# Reading a Tautomerase Interface, One Mutant at a Time

The target is a tautomerase from the FCB group, and the binder is a 63-residue minibinder.

Target sequence: MDRWGHWHRHITTDLVQTTRRVAMPYVNVRILKGRSREQKAQLVDVITTALADICNAPVAGTHVVIDEVDRENWAVAGQLVADRDG

Starting binder sequence: MSKEEFDNDDKWVFLKLTAPDEEGGSPPLEMSIREEADSEEGVEAIRRALIVIFRLALKILSQ

Structure prediction before any mutation:
């Protein structure tokens, strides 16, 4: 059963101090390759909108980068995703 | 470590959230956000936003 609470328990916070703050939200999304351009466009839109609505982040300054990773380049428990049947 | 509490308005926050996959435990999605927060309330807002975004992302990506 996939509940939002399960995802919440995996959140980690790392604080990176800099000498000068820059007010530009940056979101990195790492996913397995295979999603459509339309899905990716929808994703970046909901990310930007949520940051604006919840954090008052400026839409114009919000960066979203999608890193698509081939199944041959992602491994879990020592096994490539490309080699798994499921 | 005994240190006095500091209120620092120039914090950069990095939050990362990964989704457990189906069987086998492979995460199908990893998201991280880098945003400046100048208060505990700002950090909490960023955390809430990430959770909302992650939920919506899983829905979009599962179609």
């Amino acid at each position: 059963m996939d509940r939002w609470g399960h995802w919440h328990r995996h959140i980690t916070t790392d604080l990176v101090q800099t000498t000068r703050r820059v007010a530009m939200p940056y979101v990195n999304v790492r996913i397995l390759k295979g999603r459509s351009r339309e899905q990716k466009a929808q994703l970046v839109d909901v990310i930007t909108t949520a940051l604006a609505d919840i954090c008052n982040a400026p839409v114009a300054g919000t960066h979203v980068v999608i890193d698509e990773v081939d199944r041959e380049n992602w491994a879990v428990a020592g096994q490539l995703v490309a080699d798994r049947d499921g | 470590m005994s240190k006095e509490e500091f209120d620092n308005d120039d914090k950069w926050v990095f939050l990362k959230l990964t989704a457990p996959d189906e069987e086998g435990g492979s995460p199908p999605l990893e998201m991280s956000i880098r945003e400046e927060a100048d208060s505990e309330e700002g950090v909490e807002a960023i955390r809430r936003a990430l959770i909302v975004i992650f939920r919506l992302a899983l829905k979009i990506l599962s179609q």

Complex structures and mutant outcomes alike are computed: binding is judged from modelled complexes and how their interfaces score, not from measurements.

## Methionine 31 to valine, arginine 34 to isoleucine, serine 62 to alanine

What happens when two residues of the binder's second strand and one near its C-terminus are replaced together?

Prediction: the mutant is expected to be a stronger binder, and it becomes the working design. Position 34 keeps its backbone pairing with the target's Tyr26, and the new isoleucine also packs against that residue. A nonpolar side chain probably suits the aromatic ring better than charged arginine. Val31 holds the target's Val29 more loosely than methionine did, and position 62 has no steady contact before or after. The three replacements are not separated.

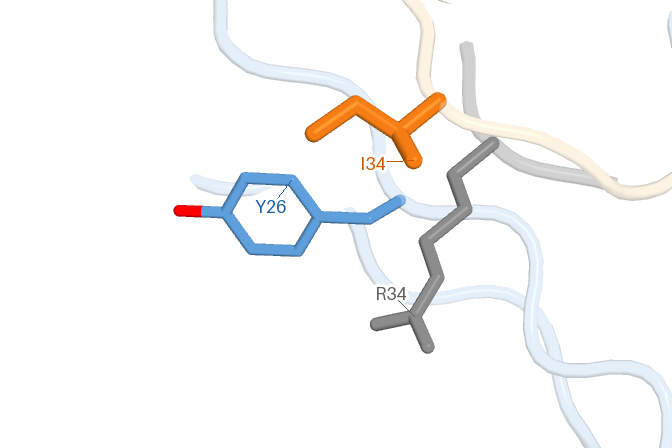
Arginine 34 to isoleucine beside the target's Tyr26, with the old side chain gray, the new one orange and the target blue. Dashes in these pictures mark polar contacts in a single prediction; the text follows the consensus of the predictions, so the two can differ.

## Aspartate 7 to threonine, isoleucine 46 to valine, alanine 62 to asparagine

Can the binder's second helix give up one carbon at position 46 while two residues near the chain ends also change?

Prediction: this is expected to hurt badly, so the working design stays. Yet Val46 still packs on the target's Cys55, as Ile46 did. Position 7 touches nothing steadily in either version, and Asn62 gains only a faint contact with the target's Arg35. The binder shifts in the model, but these contacts do not explain so large a drop.

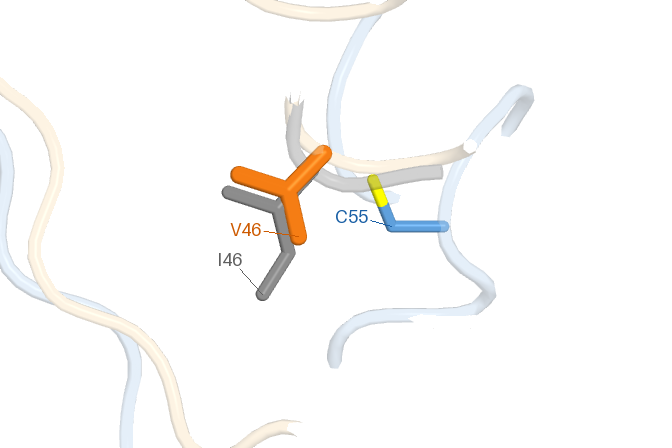
Isoleucine 46 to valine near the target's Cys55, with the old binder laid onto the new pose.

## Aspartate 21 to asparagine, leucine 29 to phenylalanine

What if a loop residue loses its charge and a leucine at the start of strand 2 becomes aromatic?

Prediction: the mutant scores far below the working design, which is kept. Before the change, Leu29 lightly touches the target's Val29, Arg30, Ile31 and Trp74, while Asp21 has no steady partner. Afterwards the model cannot place the binder reliably, so new contacts cannot be read. Phenylalanine's extra bulk may fit poorly here, but the pair is not separated.

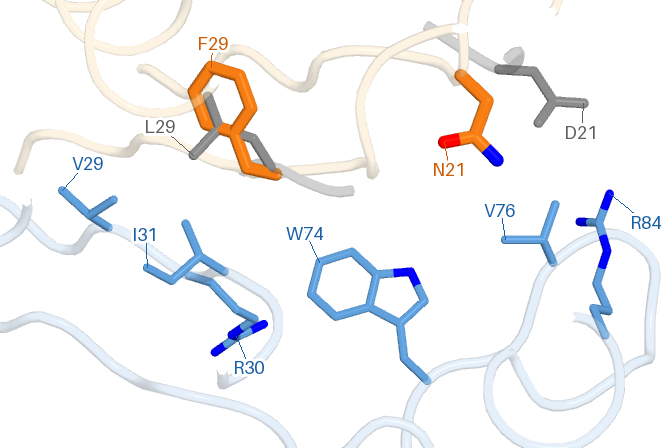
Leucine 29 to phenylalanine and aspartate 21 to asparagine, with the target's Val29, Arg30, Ile31, Trp74, Val76 and Arg84.

## Lysine 3 to arginine, leucine 15 to valine, serine 32 to threonine, valine 52 to leucine

Four conservative replacements, each close in character to the original: are they harmless together?

Prediction: no, the complex is predicted to be strongly destabilized, and the working design stands. Thr32 keeps the backbone pairing with the target's Asn28, and Leu52 still packs on the target's Ile54. Val15 merely grazes the target's Thr13, and position 3 remains without a steady contact. Nothing here accounts for the loss.

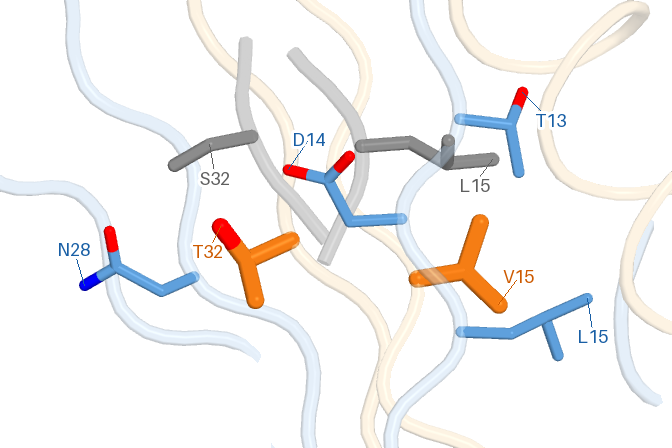
Serine 32 to threonine and leucine 15 to valine, with the target's Thr13, Asp14, Leu15 and Asn28.

## Glutamate 5 to lysine, serine 32 to threonine, isoleucine 34 to threonine

Does strand 2 tolerate two threonines when a charge is also reversed in the first helix?

Prediction: the mutant is expected to be a weaker binder, and it is not carried forward. Both threonines keep their backbone pairings, with the target's Asn28 and Tyr26, and Thr34 still packs on Tyr26. Elsewhere, however, the binder's Asp10 loses its salt bridge with the target's Arg21, and Ile46 leaves Cys55. The lost charge pairing may contribute, though no single replacement can be blamed.

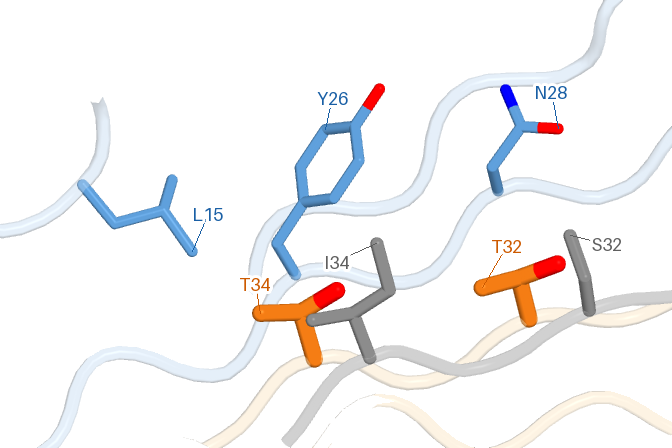
Isoleucine 34 to threonine and serine 32 to threonine, with the target's Leu15, Tyr26 and Asn28.

## Isoleucine 33 to tyrosine, leucine 61 to threonine

Here a strand isoleucine grows into tyrosine while a leucine late in helix 2 becomes small and polar. Is that a fair exchange?

Prediction: affinity is expected to be greatly reduced, so the working design remains. Ile33 packs on the target's Val27; Leu61 packs on Ile31 and Arg35, and its backbone also hydrogen-bonds to Arg35. The mutant's placement is too uncertain to show what replaces these contacts. Both replacements add polarity where nonpolar packing was in use, a plausible source of trouble.

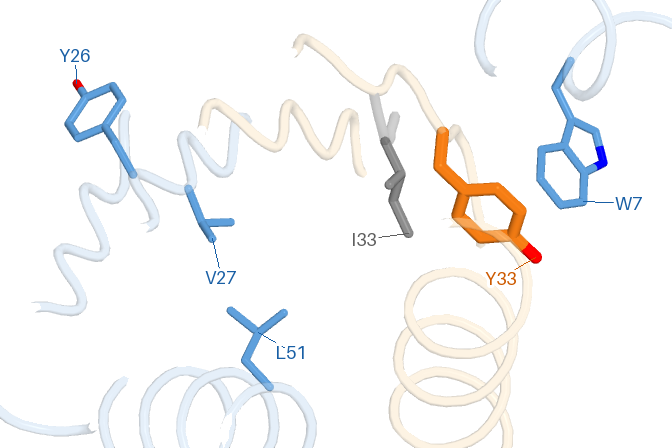
Isoleucine 33 to tyrosine, with the target's Trp7, Tyr26, Val27 and Leu51.

## Alanine 57 to leucine, leucine 61 to phenylalanine, alanine 62 to glutamine

If nonpolar contact is useful, does more bulk at the end of helix 2 give more of it?

Prediction: the mutant scores far below the working design, which does not change. Ala57 only brushes the target's Leu43, whereas Leu61 has firm contacts with Ile31 and Arg35. With the larger residues, the model settles on no dependable arrangement. Crowding is a reasonable suspicion, but it cannot be assigned to one position.

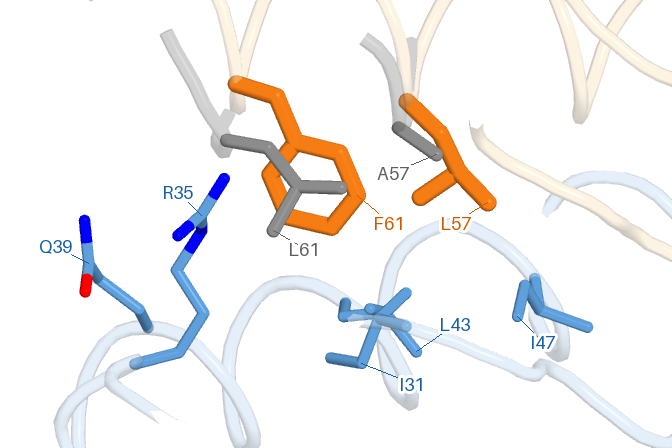
Leucine 61 to phenylalanine and alanine 57 to leucine, with the target's Ile31, Arg35, Gln39, Leu43 and Ile47.

## Phenylalanine 6 to tyrosine, aspartate 9 to valine, glutamate 22 to valine

Do residues without a steady hold on the target matter at all?

Prediction: replacing these three is expected to hurt badly, and the working design is retained. None of the original residues makes a steady target contact, and the mutant's pose is not trustworthy enough to reveal new ones. The contacts therefore offer no explanation. Lying outside the interface does not make a position free to change.

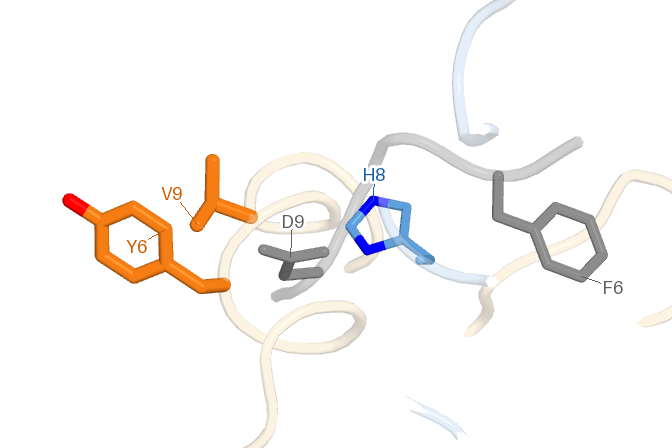
Aspartate 9 to valine and phenylalanine 6 to tyrosine near the target's His8, with the variant laid onto the earlier design's pose.

## Glutamate 35 to alanine, valine 52 to arginine

What if strand 2 loses a charge and helix 2 gains one?

Prediction: this is expected to help, and the mutant becomes the working design. Ala35 still packs on the target's Pro25, and Arg52 still packs on Ile54. The binder also shifts: Trp12 now packs on the target's Met24, and Glu36 pairs through its backbone with Ala23. Packing of Ile34 on Tyr26 and of Ile46 on Cys55 is lost. A small uncharged residue may simply suit Pro25 better than glutamate, but the two replacements arrive together.

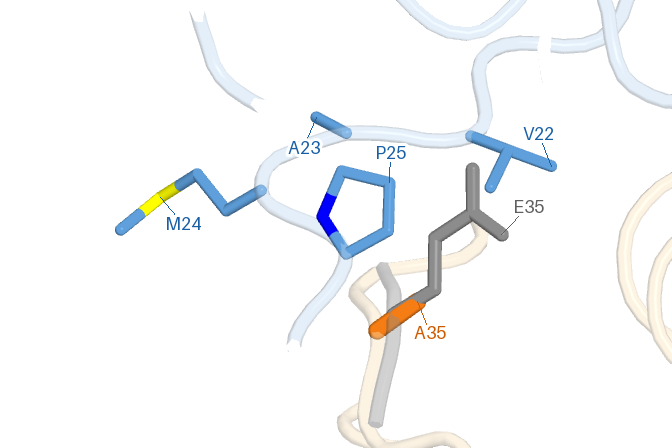
Glutamate 35 to alanine, with the target's Val22, Ala23, Met24 and Pro25 and the old binder laid onto the new pose.

## Proline 27 to glycine, isoleucine 34 to methionine, alanine 45 to glutamate, glutamine 63 to leucine

Can a new negative charge in helix 2 pay its way alongside three other replacements?

Prediction: the mutant scores above its predecessor and takes over as the working design. Glu45 forms a salt bridge with the target's Arg21 and keeps packing on Cys55, though it gives up Ile54. This pairing of opposite charges is a likely contributor. Met34 preserves the backbone pairing with Tyr26, while Gly27 and Leu63 have little or no contact. Elsewhere, the binder's Glu30 now packs on Trp74 and Leu61 on Leu43.

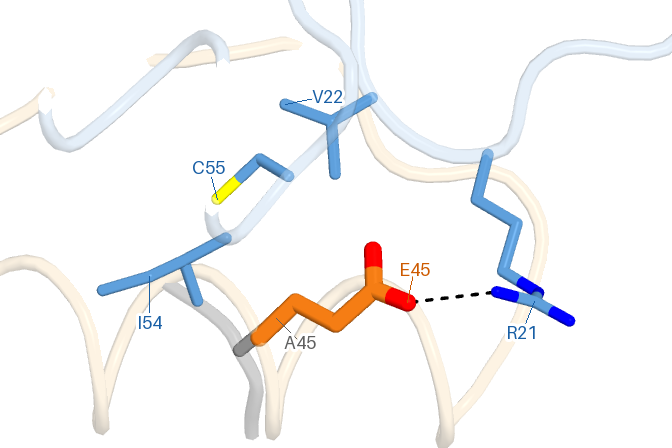
Alanine 45 to glutamate, with the target's Arg21, Val22, Ile54 and Cys55.

## Aspartate 21 to glycine, serine 32 to threonine, arginine 47 to isoleucine, leucine 63 to glutamine

In the working design, is aspartate 21 expendable when three other positions change too?

Prediction: the complex is predicted to be much less stable, so the replacements are dropped. Asp21 now has a salt bridge with the target's Arg84, and glycine cannot supply one. That lost charge pair may matter. Thr32 retains its pairing with Asn28, Ile47 has no steady contact, and Gln63 lightly touches Gln39 and Gln42. Glu30 also loses Trp74, and Leu61 loses Leu43.

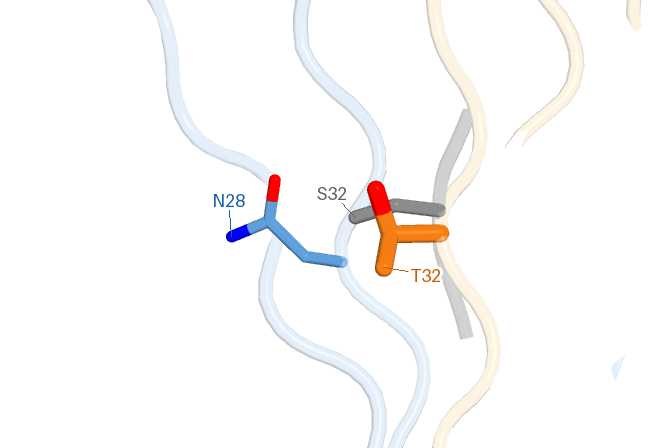
Serine 32 to threonine beside the target's Asn28.

## Isoleucine 60 to valine, leucine 61 to histidine

How much depends on the two neighboring nonpolar residues near the end of helix 2?

Prediction: the mutant is expected to be a weaker binder, and the working design holds. Ile60 packs on the target's Gln39, Gln42, Leu43 and Val46, with a backbone hydrogen bond to Gln39. Val60 keeps only Leu43 from that group and adds Arg35. His61 retains Ile31 but loses Arg35 and Leu43. Less bulk at one position and more polarity at the other plausibly weaken the packing.

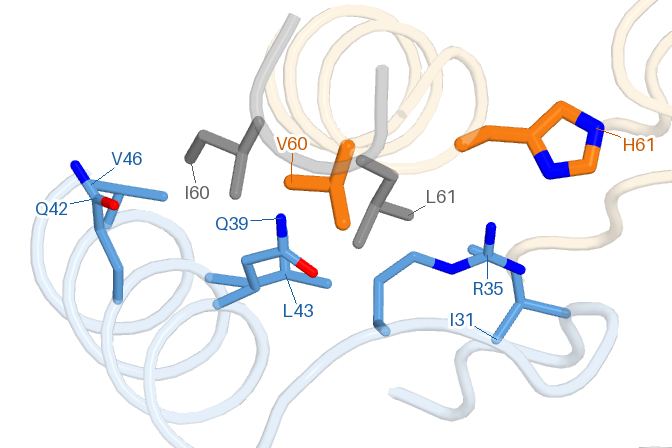
Isoleucine 60 to valine and leucine 61 to histidine, with the target's Ile31, Arg35, Gln39, Gln42, Leu43 and Val46.

## Valine 31 to asparagine, serine 32 to leucine, glutamate 41 to leucine, leucine 61 to phenylalanine

What follows from swapping polar and nonpolar character at several contact positions at once?

Prediction: affinity is expected to fall sharply, and nothing is carried forward. The working design has Val31 on the target's Val29, Ser32 paired with Asn28, Glu41 in a salt bridge with Arg21, and Leu61 against Ile31, Arg35 and Leu43. The mutant has no reliable pose to compare. Leucine 41 cannot carry the charge that Arg21 had met, one possible cause among four.

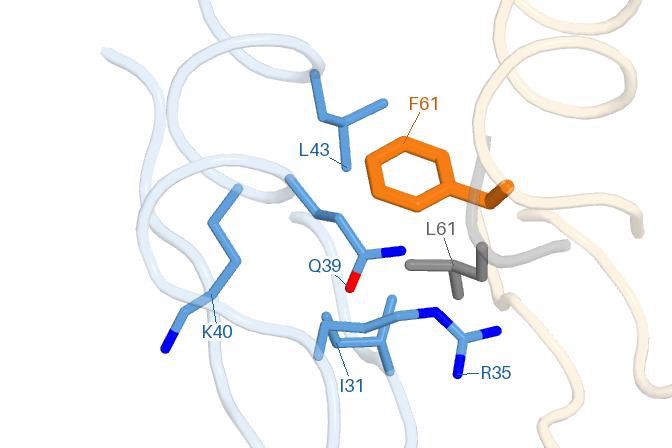
Leucine 61 to phenylalanine, with the target's Ile31, Arg35, Gln39, Lys40 and Leu43.

## Glutamate 41 to tyrosine, leucine 61 to glycine, leucine 63 to tyrosine

Can tyrosines at positions 41 and 63 make up for removing the side chain at 61?

Prediction: the mutant scores far below the working design, which is kept. Tyr41 still packs on the target's Arg21 but has no salt bridge. Gly61 keeps the backbone hydrogen bond to Arg35 yet loses all the packing, and Tyr63 finds no steady contact. The missing nonpolar side chain at 61 is a likely part of the loss.

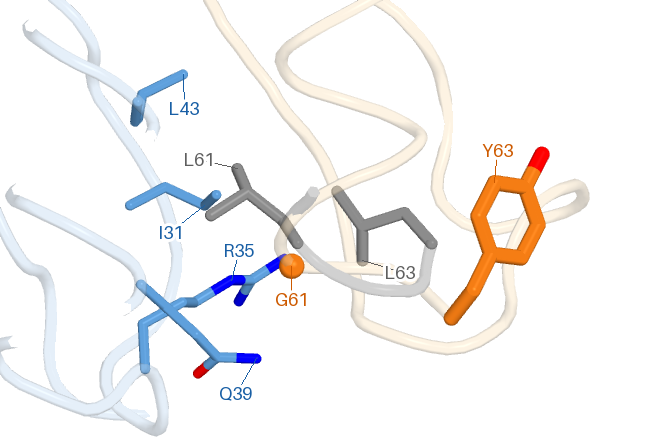
Leucine 61 to glycine and leucine 63 to tyrosine, with the target's Ile31, Arg35, Gln39 and Leu43.

## Glutamate 22 to histidine, glutamate 45 to aspartate, leucine 61 to tyrosine

If tyrosine 61 touches more of the target, is the complex better?

Prediction: it is expected to be destabilized, so the working design stays. Tyr61 does keep every contact of Leu61 and adds Gln39. Meanwhile Asp45 keeps Cys55 but loses its packing and salt bridge with Arg21, perhaps because its side chain is shorter. His22 has no steady contact. More contact at one position does not guarantee a better prediction.

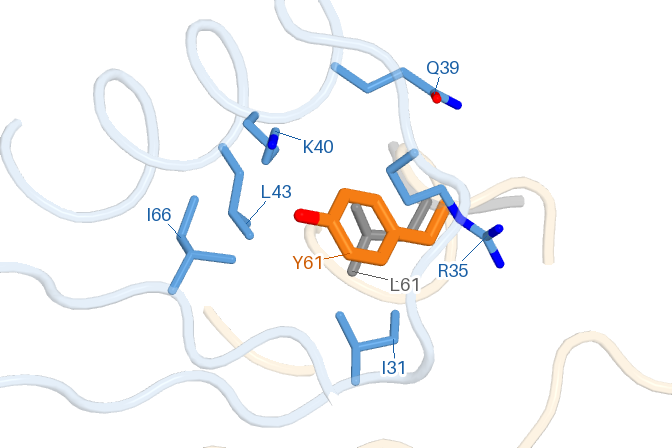
Leucine 61 to tyrosine, with the target's Ile31, Arg35, Gln39, Lys40, Leu43 and Ile66.

## Aspartate 9 to leucine, serine 32 to threonine

Is a smaller set, one loop residue and one strand residue, easier to absorb?

Prediction: no, it is expected to hurt badly, and the working design is unchanged. Leu9 has no steady contact, just like Asp9, and Thr32 keeps its backbone pairing with Asn28. The one recorded loss is Glu30's packing on the target's Trp74, which seems too little to explain the size of the drop.

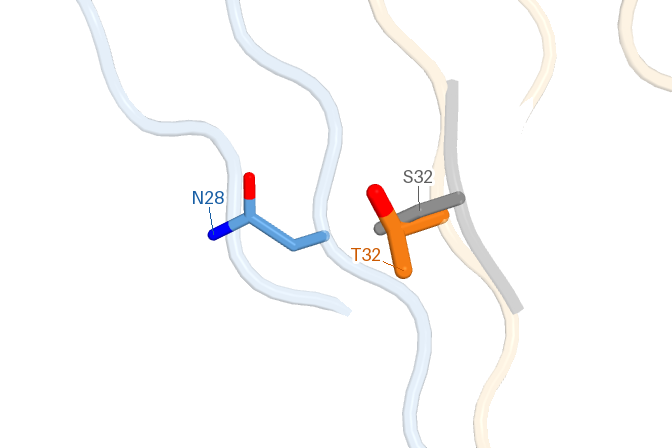
Serine 32 to threonine beside the target's Asn28.

## Tryptophan 12 to isoleucine, aspartate 21 to alanine, serine 32 to threonine, glutamate 45 to alanine

What if an aromatic contact and two charged ones are removed together?

Prediction: the mutant scores about level with the working design, which therefore stays. Ile12 loses the target's Met24, Ala21 loses the salt bridge with Arg84, and Ala45 loses the one with Arg21 but regains packing on Ile54. Thr32 keeps its pairing, while Glu30 again loses Trp74. The contacts alone would suggest a decline; perhaps some of these effects offset one another.

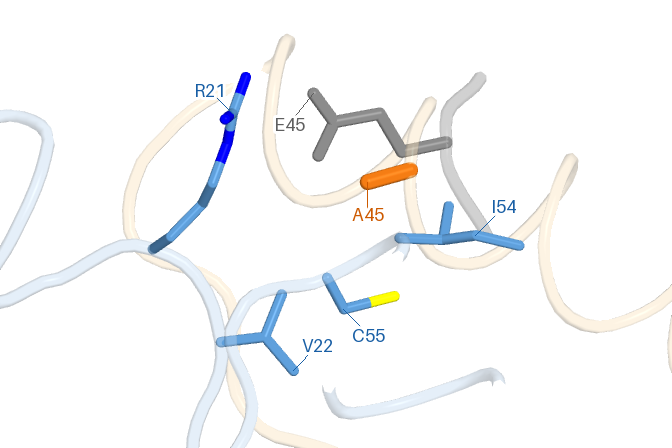
Glutamate 45 to alanine, with the target's Arg21, Val22, Ile54 and Cys55.

## The final design

The best design overall is the one carrying methionine 34 and glutamate 45, which is predicted to be far better than the start.

Final binder sequence: MSKEEFDNDDKWVFLKLTAPDEEGGSGPLEVSIMAEADSEEGVEEIRRALIRIFRLALKILAL

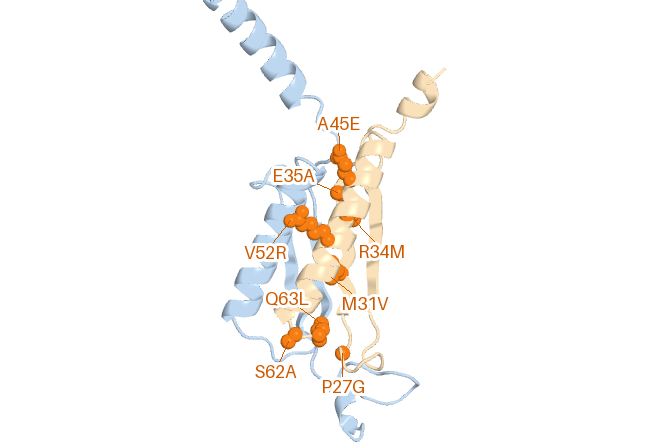
The whole final complex, with the target pale blue, the binder pale orange and the side chains that differ from the start shown as orange spheres.

## What this target wants from a binder

The predictions favor a binder strand that pairs along the target's edge, beside a helix offering a nonpolar face. In the strand, residues 30, 32, 34 and 36 carry the backbone pairing. Uncharged isoleucine or methionine at 34 appears in improved designs, as does small alanine at 35 beside Pro25. Serine 32 is the safer choice: threonine preserves the pairing but never accompanies a gain, though it is never tested alone.

On the helix, the predictions favor nonpolar residues at 53, 56, 60 and 61, facing a largely nonpolar patch that includes Ile47, Leu51, Val46 and Leu43. Leucine 61 has the most support. Threonine, phenylalanine, histidine, glycine and tyrosine all appear there in weaker mutants, always with other replacements. Arginine is accepted at 52, where it still packs on Ile54.

Around the target's Arg21, negative charge looks useful at 41 and 45, and aspartate 21 can meet Arg84. Yet the level result without the charges at 21 and 45 means neither is shown to be essential.

What to avoid is polarity or added bulk where snug nonpolar packing already exists, and casual changes at positions far from the target, since some of those also accompany large predicted losses.